# Tuning a nanobody against a YchJ-like protein, one mutation at a time

The target is the YchJ-like middle NTF2-like domain-containing protein from Fusobacterium, and the binder is a nanobody. Binder residues are numbered sequentially along the chain, not by an antibody scheme.

Target sequence: MSNPKTALELMKARYEAYTKGNIEFIKNTHDPKTAKGIDWKEAEEWSKNSKWLGLEIVETIAGTQFDKEGIVEFKARYVDLISGEEVVHHERSYFVKKGRHWYYKGWLPIK

Starting nanobody: DVQLVESGGGLVQPGGSLRLSCAASESLSRKYIIAWYRQGPGEQRELVAVIDFMLQIYYADSVKGRFTISRDNAKNMVYLLMSNLRPEDTAVYYCNRYNSGPWGQGTQVTVSS

The two are predicted to dock like this:
Amino acid sequence: MSNPKTALELMKARYEAYTKGNIEFIKNTHDPKTAKGIDWKEAEEWSKNSKWLGLEIVETIAGTQFDKEGIVEFKARYVDLISGEEVVHHERSYFVKKGRHWYYKGWLPIK
Amino acid sequence: DVQLVESGGGLVQPGGSLRLSCAASESLSRKYIIAWYRQGPGEQRELVAVIDFMLQIYYADSVKGRFTISRDNAKNMVYLLMSNLRPEDTAVYYCNRYNSGPWGQGTQVTVSS
């Protein structure tokens, strides 16, 4: 399915895109207003220099096909291939729906 | 392991500006998320601003529009530019990896007329 219907579906698709180095999908699903100033080279390096170990969904708030906003809190585990360290990336991600498409807008503080 | 050292604090009058610096021992292009926190007298430490390795930024509501966080990977520095300072901004300011410890010494900011 090329068009995620919920914030959670988009978040999972973006995780998969990171595991495959598909930064174009990441850029195309990022809200343009918050994408300004992002260092996409760093995003690509993170994607390609990590051995991704899995995704755990901690919580979802709204973000259904009938909502215009959603929050997904998750943990993504990976090995940093440069240092060899196992890392847990813990993020509380904010998503917005524009028209029929969901976009990642940014992260929020955890708690 | 990254080591982070705060500097740039001082005494400033209300309405003034001050830039805090956070010096890192290694490249911040490693996937570190860096935050500024502060702790006022008798208060709990609170989050002020966060910047990740892709330059995404968050500000606490109390400082939004007045404080600017920035990152210079070439210099291994994170900065907090504080403008339009108020007495309630008086605190020890700490930089650290987001949601990580241990805490450094911090740098004291005092806003007093």

All structures and effects described here were computed from modelled interfaces; none was measured in an experiment.

## 1. Y98T

What would you expect Y98T to do to the strength of binding, if anything?

Result: Probably weaken it; the predicted loss is plain, so the starting design remains the current lead. Y98 sits in CDR3, where its side chain hydrogen-bonds to the backbone of the target's I110, in the loop near the end of the chain. T98 has no steady contact with the target. Elsewhere, the binder's K31 gains a salt bridge with the target's E85 and D52 packs against W107, but these don't make up the difference. A likely reason is size: threonine is much smaller than tyrosine and has no aromatic ring to lay against this stretch.

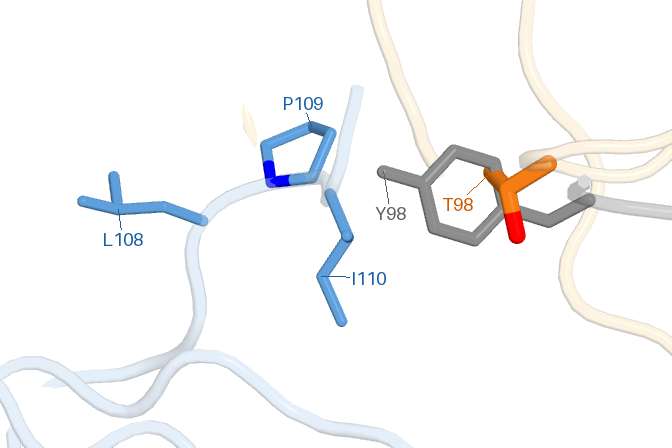
Close-up of Y98T with the target's L108, P109 and I110; the old side chain is gray, the new one orange and the target's residues blue. These views use one predicted model apiece and draw its polar contacts as dashes; the text goes by what most predictions agree on, which may be fewer bonds.

## 2. I57V/Y58D

There is only budget for variants that improve binding. Does I57V/Y58D qualify?

Result: It doesn't; binding is predicted to go down, and by a lot. The current lead is unchanged. Both residues are in CDR2. I57 has no steady contact with the target, while Y58 packs against the target's W107 and P109. With both mutations in place, the model no longer settles on a dependable placement for the nanobody, so there are no new contacts to interpret. Replacing a large aromatic with a small, negatively charged aspartate probably suits this greasy patch badly, though the pair was only tried together and the blame can't be divided with certainty.

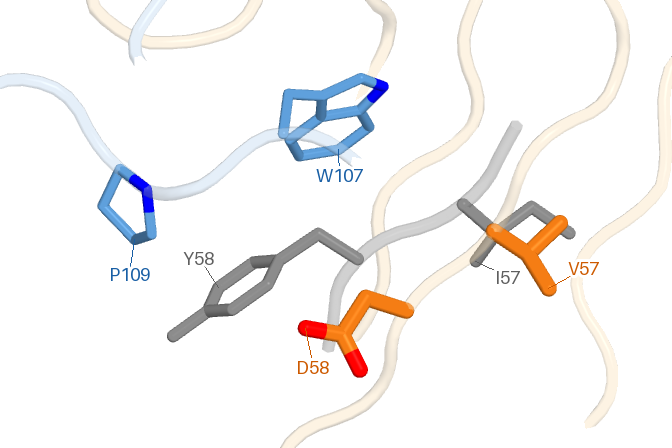
Close-up of I57V/Y58D with the target's W107 and P109.

## 3. S29N/M54F

In which direction does S29N/M54F shift affinity for the target?

Result: Downward; affinity is predicted to drop sharply, and the starting design still leads. S29, in CDR1, makes no steady contact. M54, in CDR2, does more: it packs against E42 and A43 on a target helix, and its backbone pairs with the backbone of D39 in the loop just before. The double mutant has no reliable modelled pose, so the fate of those contacts is unknown. Phenylalanine is bulkier and more rigid than methionine and may fit poorly here, but S29N changed at the same time and could share the responsibility.

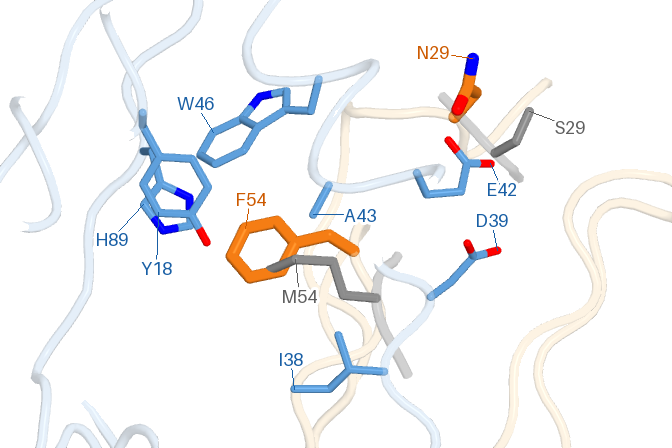
Close-up of S29N/M54F with the target's Y18, I38, D39, E42, A43, W46 and H89.

## 4. D52E/Y58K

What would you expect D52E/Y58K to do to the strength of binding, if anything?

Result: Probably weaken it, and severely. The current lead stays as it was. In that design D52 hydrogen-bonds to the target's W107, and Y58 packs against W107 and P109, so both mutations fall on CDR2 residues that meet the same tryptophan. D52E keeps the negative charge but lengthens the side chain; Y58K swaps an aromatic ring for a flexible, positively charged chain. The model finds no trustworthy pose for the result. Losing the aromatic ring beside W107 and P109 is a plausible cause, but the two mutations aren't separated.

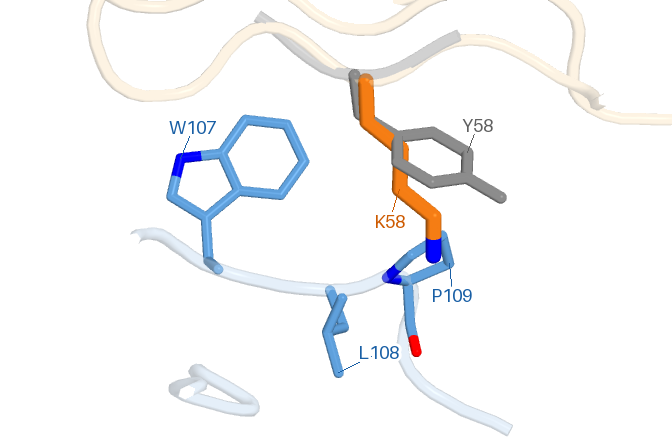
Close-up of Y58K, laid onto the earlier design's pose, with the target's W107, L108 and P109.

## 5. F53Y

Only variants that improve binding are worth making. Does F53Y qualify?

Result: It doesn't; binding is predicted to go down by a large margin, and the lead is kept. F53 is in CDR2 and packs against W46, on a helix of the target. Tyrosine retains the ring and adds a single hydroxyl, which looks like a gentle change. Even so, the modelled complex loses its dependable placement. The contacts don't explain why so small an addition costs so much; all that can be said is that this spot seems not to accept tyrosine.

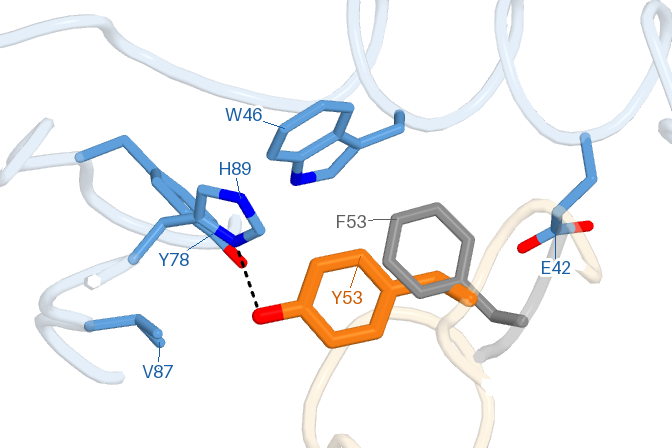
Close-up of F53Y with the target's E42, W46, Y78, V87 and H89.

## 6. K31I

Predict the direction in which K31I shifts affinity for the target.

Result: Downward; affinity is predicted to fall a long way, so nothing is carried forward. K31 lies in CDR1 and, in the current lead, only grazes the target's E45. On contacts alone it looks dispensable. With isoleucine there, however, the nanobody has no confident modelled position. The likely reason is charge: the neighboring target surface carries acidic residues, including E45, D80 and E85, and isoleucine gives up the positive charge that suits them.

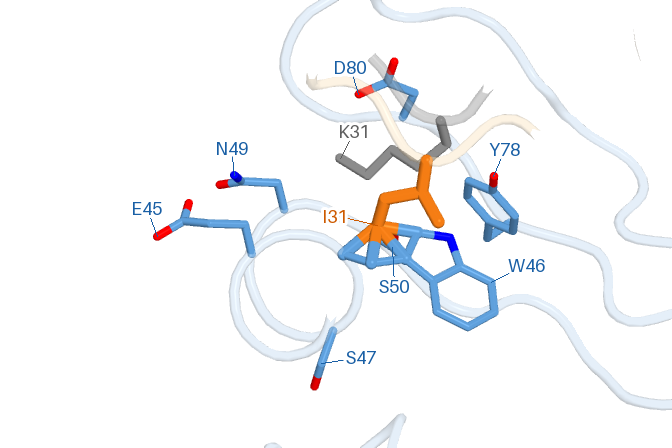
Close-up of K31I with the target's E45, W46, S47, N49, S50, Y78 and D80.

## 7. R30H

What would you expect R30H to do to the strength of binding, if anything?

Result: Probably nothing; the predicted strength is about the same, and the current lead is retained. R30, in CDR1, makes only a glancing contact with the target's E85. H30 appears busier: it packs against E45, W46 and I82, and its backbone hydrogen-bonds to E42. Those extra contacts bring no predicted gain, and the contact picture doesn't say why. It is a useful reminder that more contacts need not mean tighter binding.

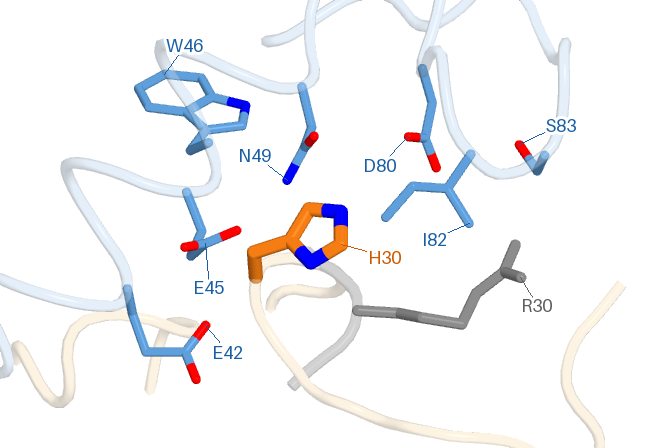
Close-up of R30H with the target's E42, E45, W46, N49, D80, I82 and S83.

## 8. S29L/F53Y

If the budget covers only improvements, does S29L/F53Y qualify?

Result: It doesn't; binding is predicted to go down heavily, leaving the lead in place. S29 in CDR1 has no steady contact with the target, and F53 in CDR2 packs against W46. Once both are changed, the modelled pose can't be relied on. F53Y was already very damaging alone, which is enough to account for the outcome. Whether S29L helps, harms or does nothing therefore can't be read from this pair.

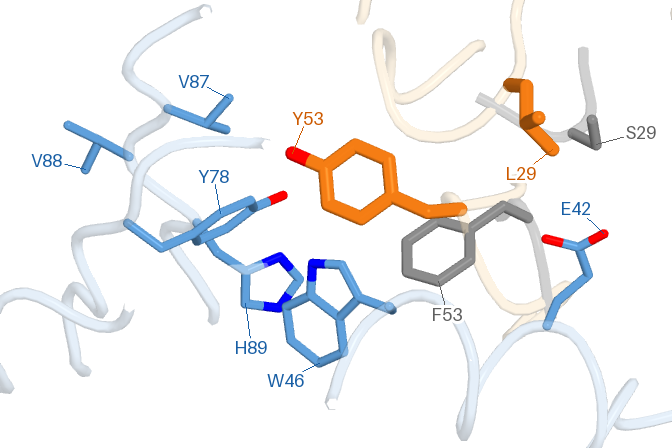
Close-up of S29L/F53Y with the target's E42, W46, Y78, V87, V88 and H89.

## 9. Y98F

In which direction does Y98F shift affinity for the target?

Result: Neither; affinity is predicted to be roughly unchanged, and the current lead is not replaced. This mutation removes only the hydroxyl of the CDR3 tyrosine, and with it the hydrogen bond to the backbone of I110. F98 packs against the target's W107 and P109 instead. Set beside the loss seen with Y98T, this suggests that the aromatic ring matters more than the hydroxyl, with hydrophobic packing able to stand in for the lost hydrogen bond.

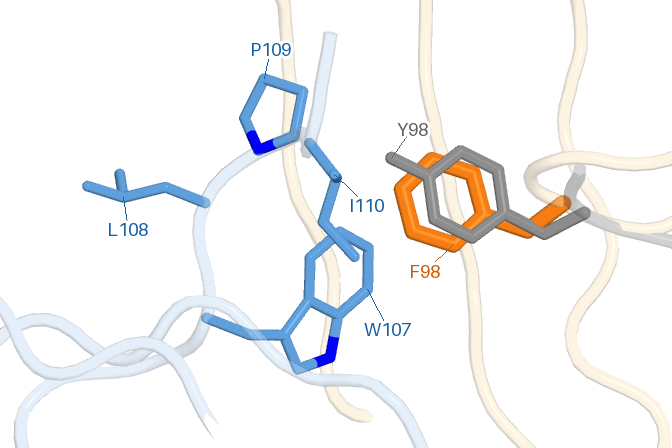
Close-up of Y98F with the target's W107, L108, P109 and I110.

## 10. N99L

What would you expect N99L to do to the strength of binding, if anything?

Result: Probably weaken it, by a plain margin; the lead doesn't change. N99 follows Y98 in CDR3 and has only slight contact with the target's I110. L99 packs against I110 properly, a hydrophobic side chain meeting another, which should look attractive. The prediction still goes the other way. The contacts don't reveal the cost, so the lesson is limited: filling in a contact with I110 isn't enough on its own.

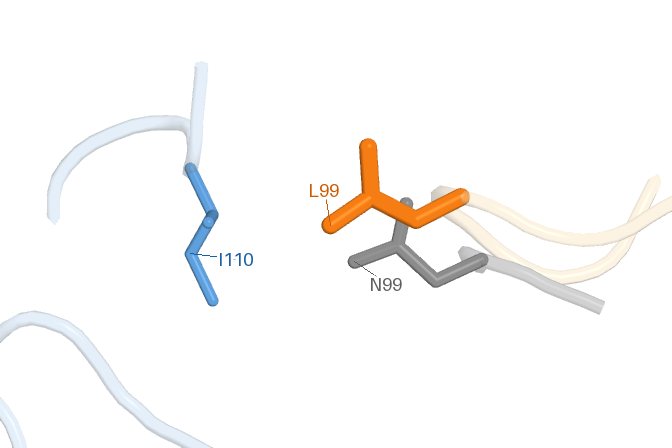
Close-up of N99L with the target's I110.

## 11. R30L

With money only for variants that improve binding, does R30L qualify?

Result: It doesn't; binding is predicted to go down, plainly though not drastically. The current lead is still the starting design. Here the CDR1 arginine, which lightly touches E85, becomes a leucine that lightly touches E42. Both target residues are acidic, so an uncharged, greasy side chain has little to offer them. Histidine, which is polar, held its ground at this position, and that fits the same inference.

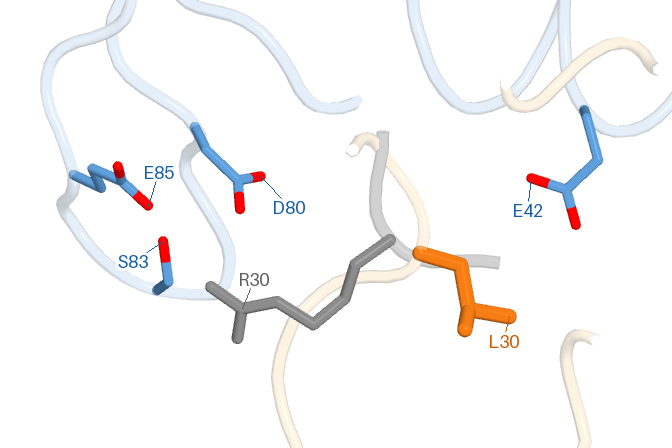
Close-up of R30L with the target's E42, D80, S83 and E85.

## 12. F53Q

Predict the direction in which F53Q shifts affinity for the target.

Result: Upward; affinity is predicted to rise, and F53Q becomes the current lead. In CDR2, Q53 keeps the packing against the target's W46 that F53 had and adds a hydrogen bond to Y78, on a neighboring strand. The binder's R30 now packs against E45 and W46 as well, while E26 comes close to the like-charged E85, a small mark against the design. The new hydrogen bond probably helps. Polarity alone can't be the rule, since tyrosine at this position fared very badly.

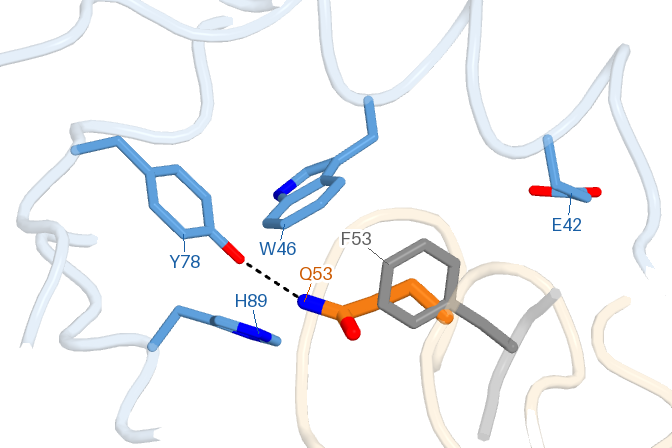
Close-up of F53Q with the target's E42, W46, Y78 and H89.

## 13. R30G/I33F

What would you expect R30G/I33F to do to the strength of binding, if anything?

Result: Probably weaken it, and by a lot, so the F53Q design remains the lead. In that design R30 is well engaged: it packs against E45, W46, N49 and I82, forms a salt bridge with D80, and uses its backbone to hydrogen-bond to Y78. I33, also in CDR1, packs against H89. The double mutant has no dependable modelled pose. Glycine removes the whole charged side chain, which likely hurts, but I33F adds bulk at the same time and its share is unknown.

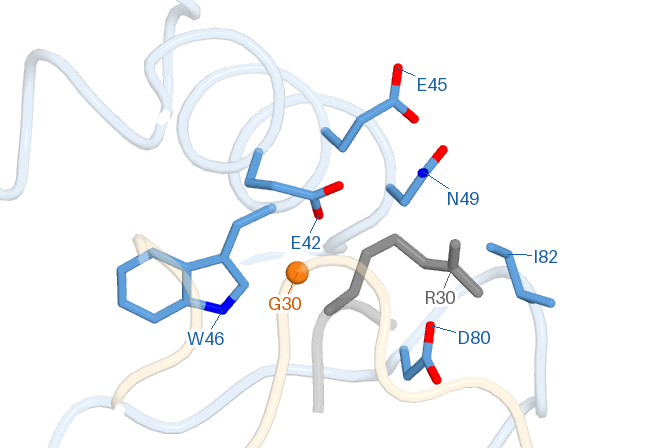
Close-up of R30G with the target's E42, E45, W46, N49, D80 and I82.

## 14. M54I

Only improvements get funded. Does M54I qualify?

Result: It qualifies; binding is predicted to go up, and M54I joins F53Q in the current lead. M54 in CDR2 packs against the target's Y18, A43 and W46. I54 shifts that packing to I38, E42 and A43, and the backbone pairing with D39 survives. Isoleucine is hydrophobic like methionine but more compact and less flexible, which may suit this part of the surface better.

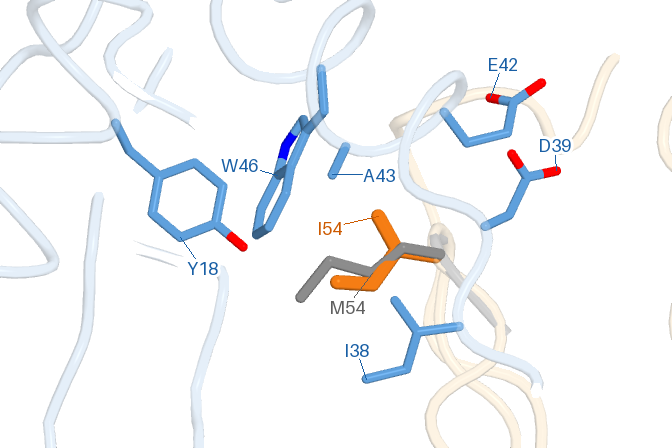
Close-up of M54I with the target's Y18, I38, D39, E42, A43 and W46.

## 15. L55A/Y98L

In which direction does L55A/Y98L shift affinity for the target?

Result: Downward; affinity is predicted to drop plainly, and the lead carries on unaltered. In CDR2, L55 packs against D39, whereas A55 only brushes G37 and D39. In CDR3, Y98 packs against W107 and I110 and hydrogen-bonds to the backbone of I110, whereas L98 holds no steady contact. Losing the aromatic ring at 98 is a likely contributor, in keeping with Y98T and Y98F. L55A may add to the loss or not; this pair can't tell.

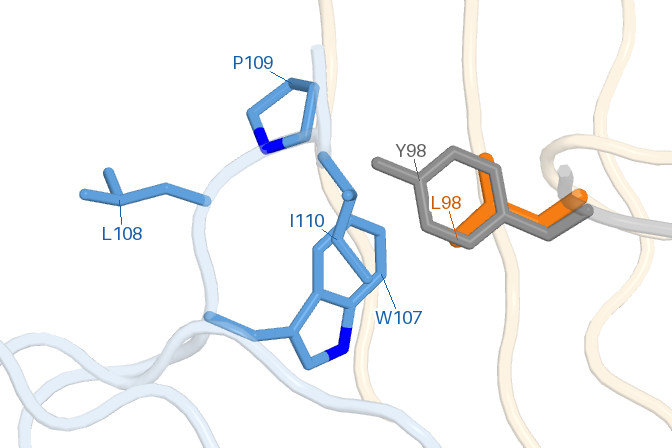
Close-up of Y98L with the target's W107, L108, P109 and I110.

## 16. I33V/L55G

What would you expect I33V/L55G to do to the strength of binding, if anything?

Result: Probably strengthen it, by a plain margin; both mutations enter the current lead. In CDR1, I33 packs against H89 and W107, and the slightly smaller V33 keeps only W107. In CDR2, L55 gives up its packing against D39, and G55 merely skims G37 and I38. The gains lie elsewhere: the binder's S29 hydrogen-bonds to E42, and its Q56 packs against the target's H30. A hydrogen bond from Y32 to E85 is lost. Perhaps the smaller side chains let neighbors settle better, but the two mutations share the credit.

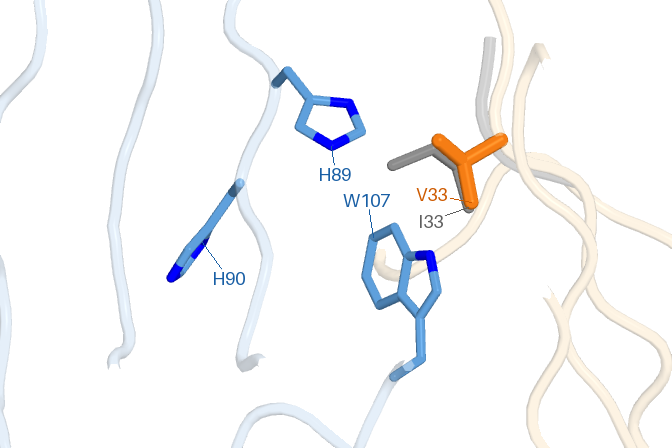
Close-up of I33V with the target's H89, H90 and W107.

## 17. N99M

Does N99M qualify if only variants that improve binding can be paid for?

Result: It doesn't; binding is predicted to be flat, and the lead stands. As N99 in CDR3 barely meets I110, methionine's firmer packing there looks like a gain. Against it, the backbone hydrogen bond from the binder's R30 to E42 disappears, which may offset the benefit. Together with N99L, this suggests that greasy side chains at 99 bring no advantage.

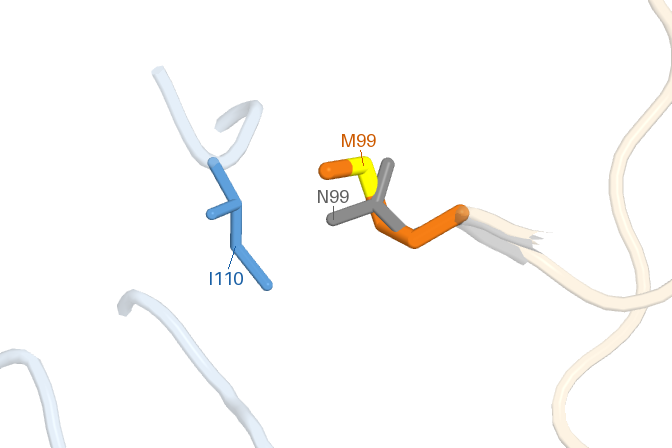
Close-up of N99M with the target's I110.

## The final design

The overall best is the starting nanobody with I33V/F53Q/M54I/L55G. It is predicted to bind far better than the start, with a confident modelled interface.

Final nanobody: DVQLVESGGGLVQPGGSLRLSCAASESLSRKYVIAWYRQGPGEQRELVAVIDQIGQIYYADSVKGRFTISRDNAKNMVYLLMSNLRPEDTAVYYCNRYNSGPWGQGTQVTVSS

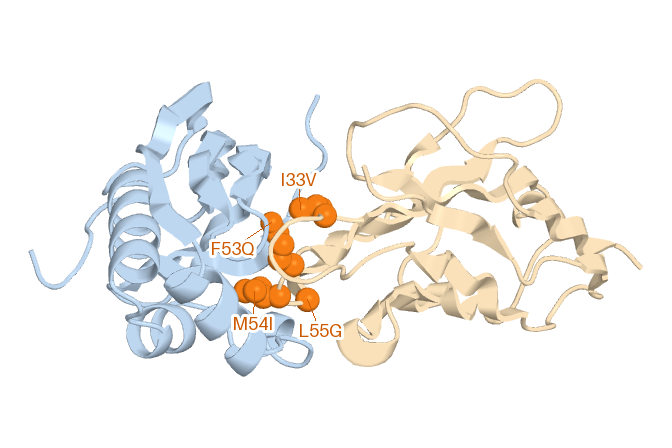
The whole final complex, with the target pale blue, the binder pale orange and the side chains that differ from the start shown as orange spheres.

## What this target wants from a binder

The predictions favor an aromatic residue at 98, where tyrosine and phenylalanine do about equally well beside W107 and the chain's closing loop, and smaller or non-aromatic replacements do worse. They also favor keeping Y58 against W107 and P109; both charged replacements fail badly, though each came with a second mutation.

At 53, glutamine is favored for reaching Y78 while still packing against W46, and tyrosine is best avoided. At 54, a compact hydrophobic such as isoleucine does well beside I38 and A43; phenylalanine looks risky, though it was only tried with S29N.

CDR1 faces an acidic surface. Lysine at 31, which ends up in a salt bridge with E85, is worth keeping, as is a polar or positively charged residue at 30; leucine there is a poor choice, and glycine was tried only alongside I33F.

Valine at 33 and glycine at 55 are favored as a pair, with their separate effects unknown. Position 99 gains nothing from leucine or methionine, so asparagine can stay.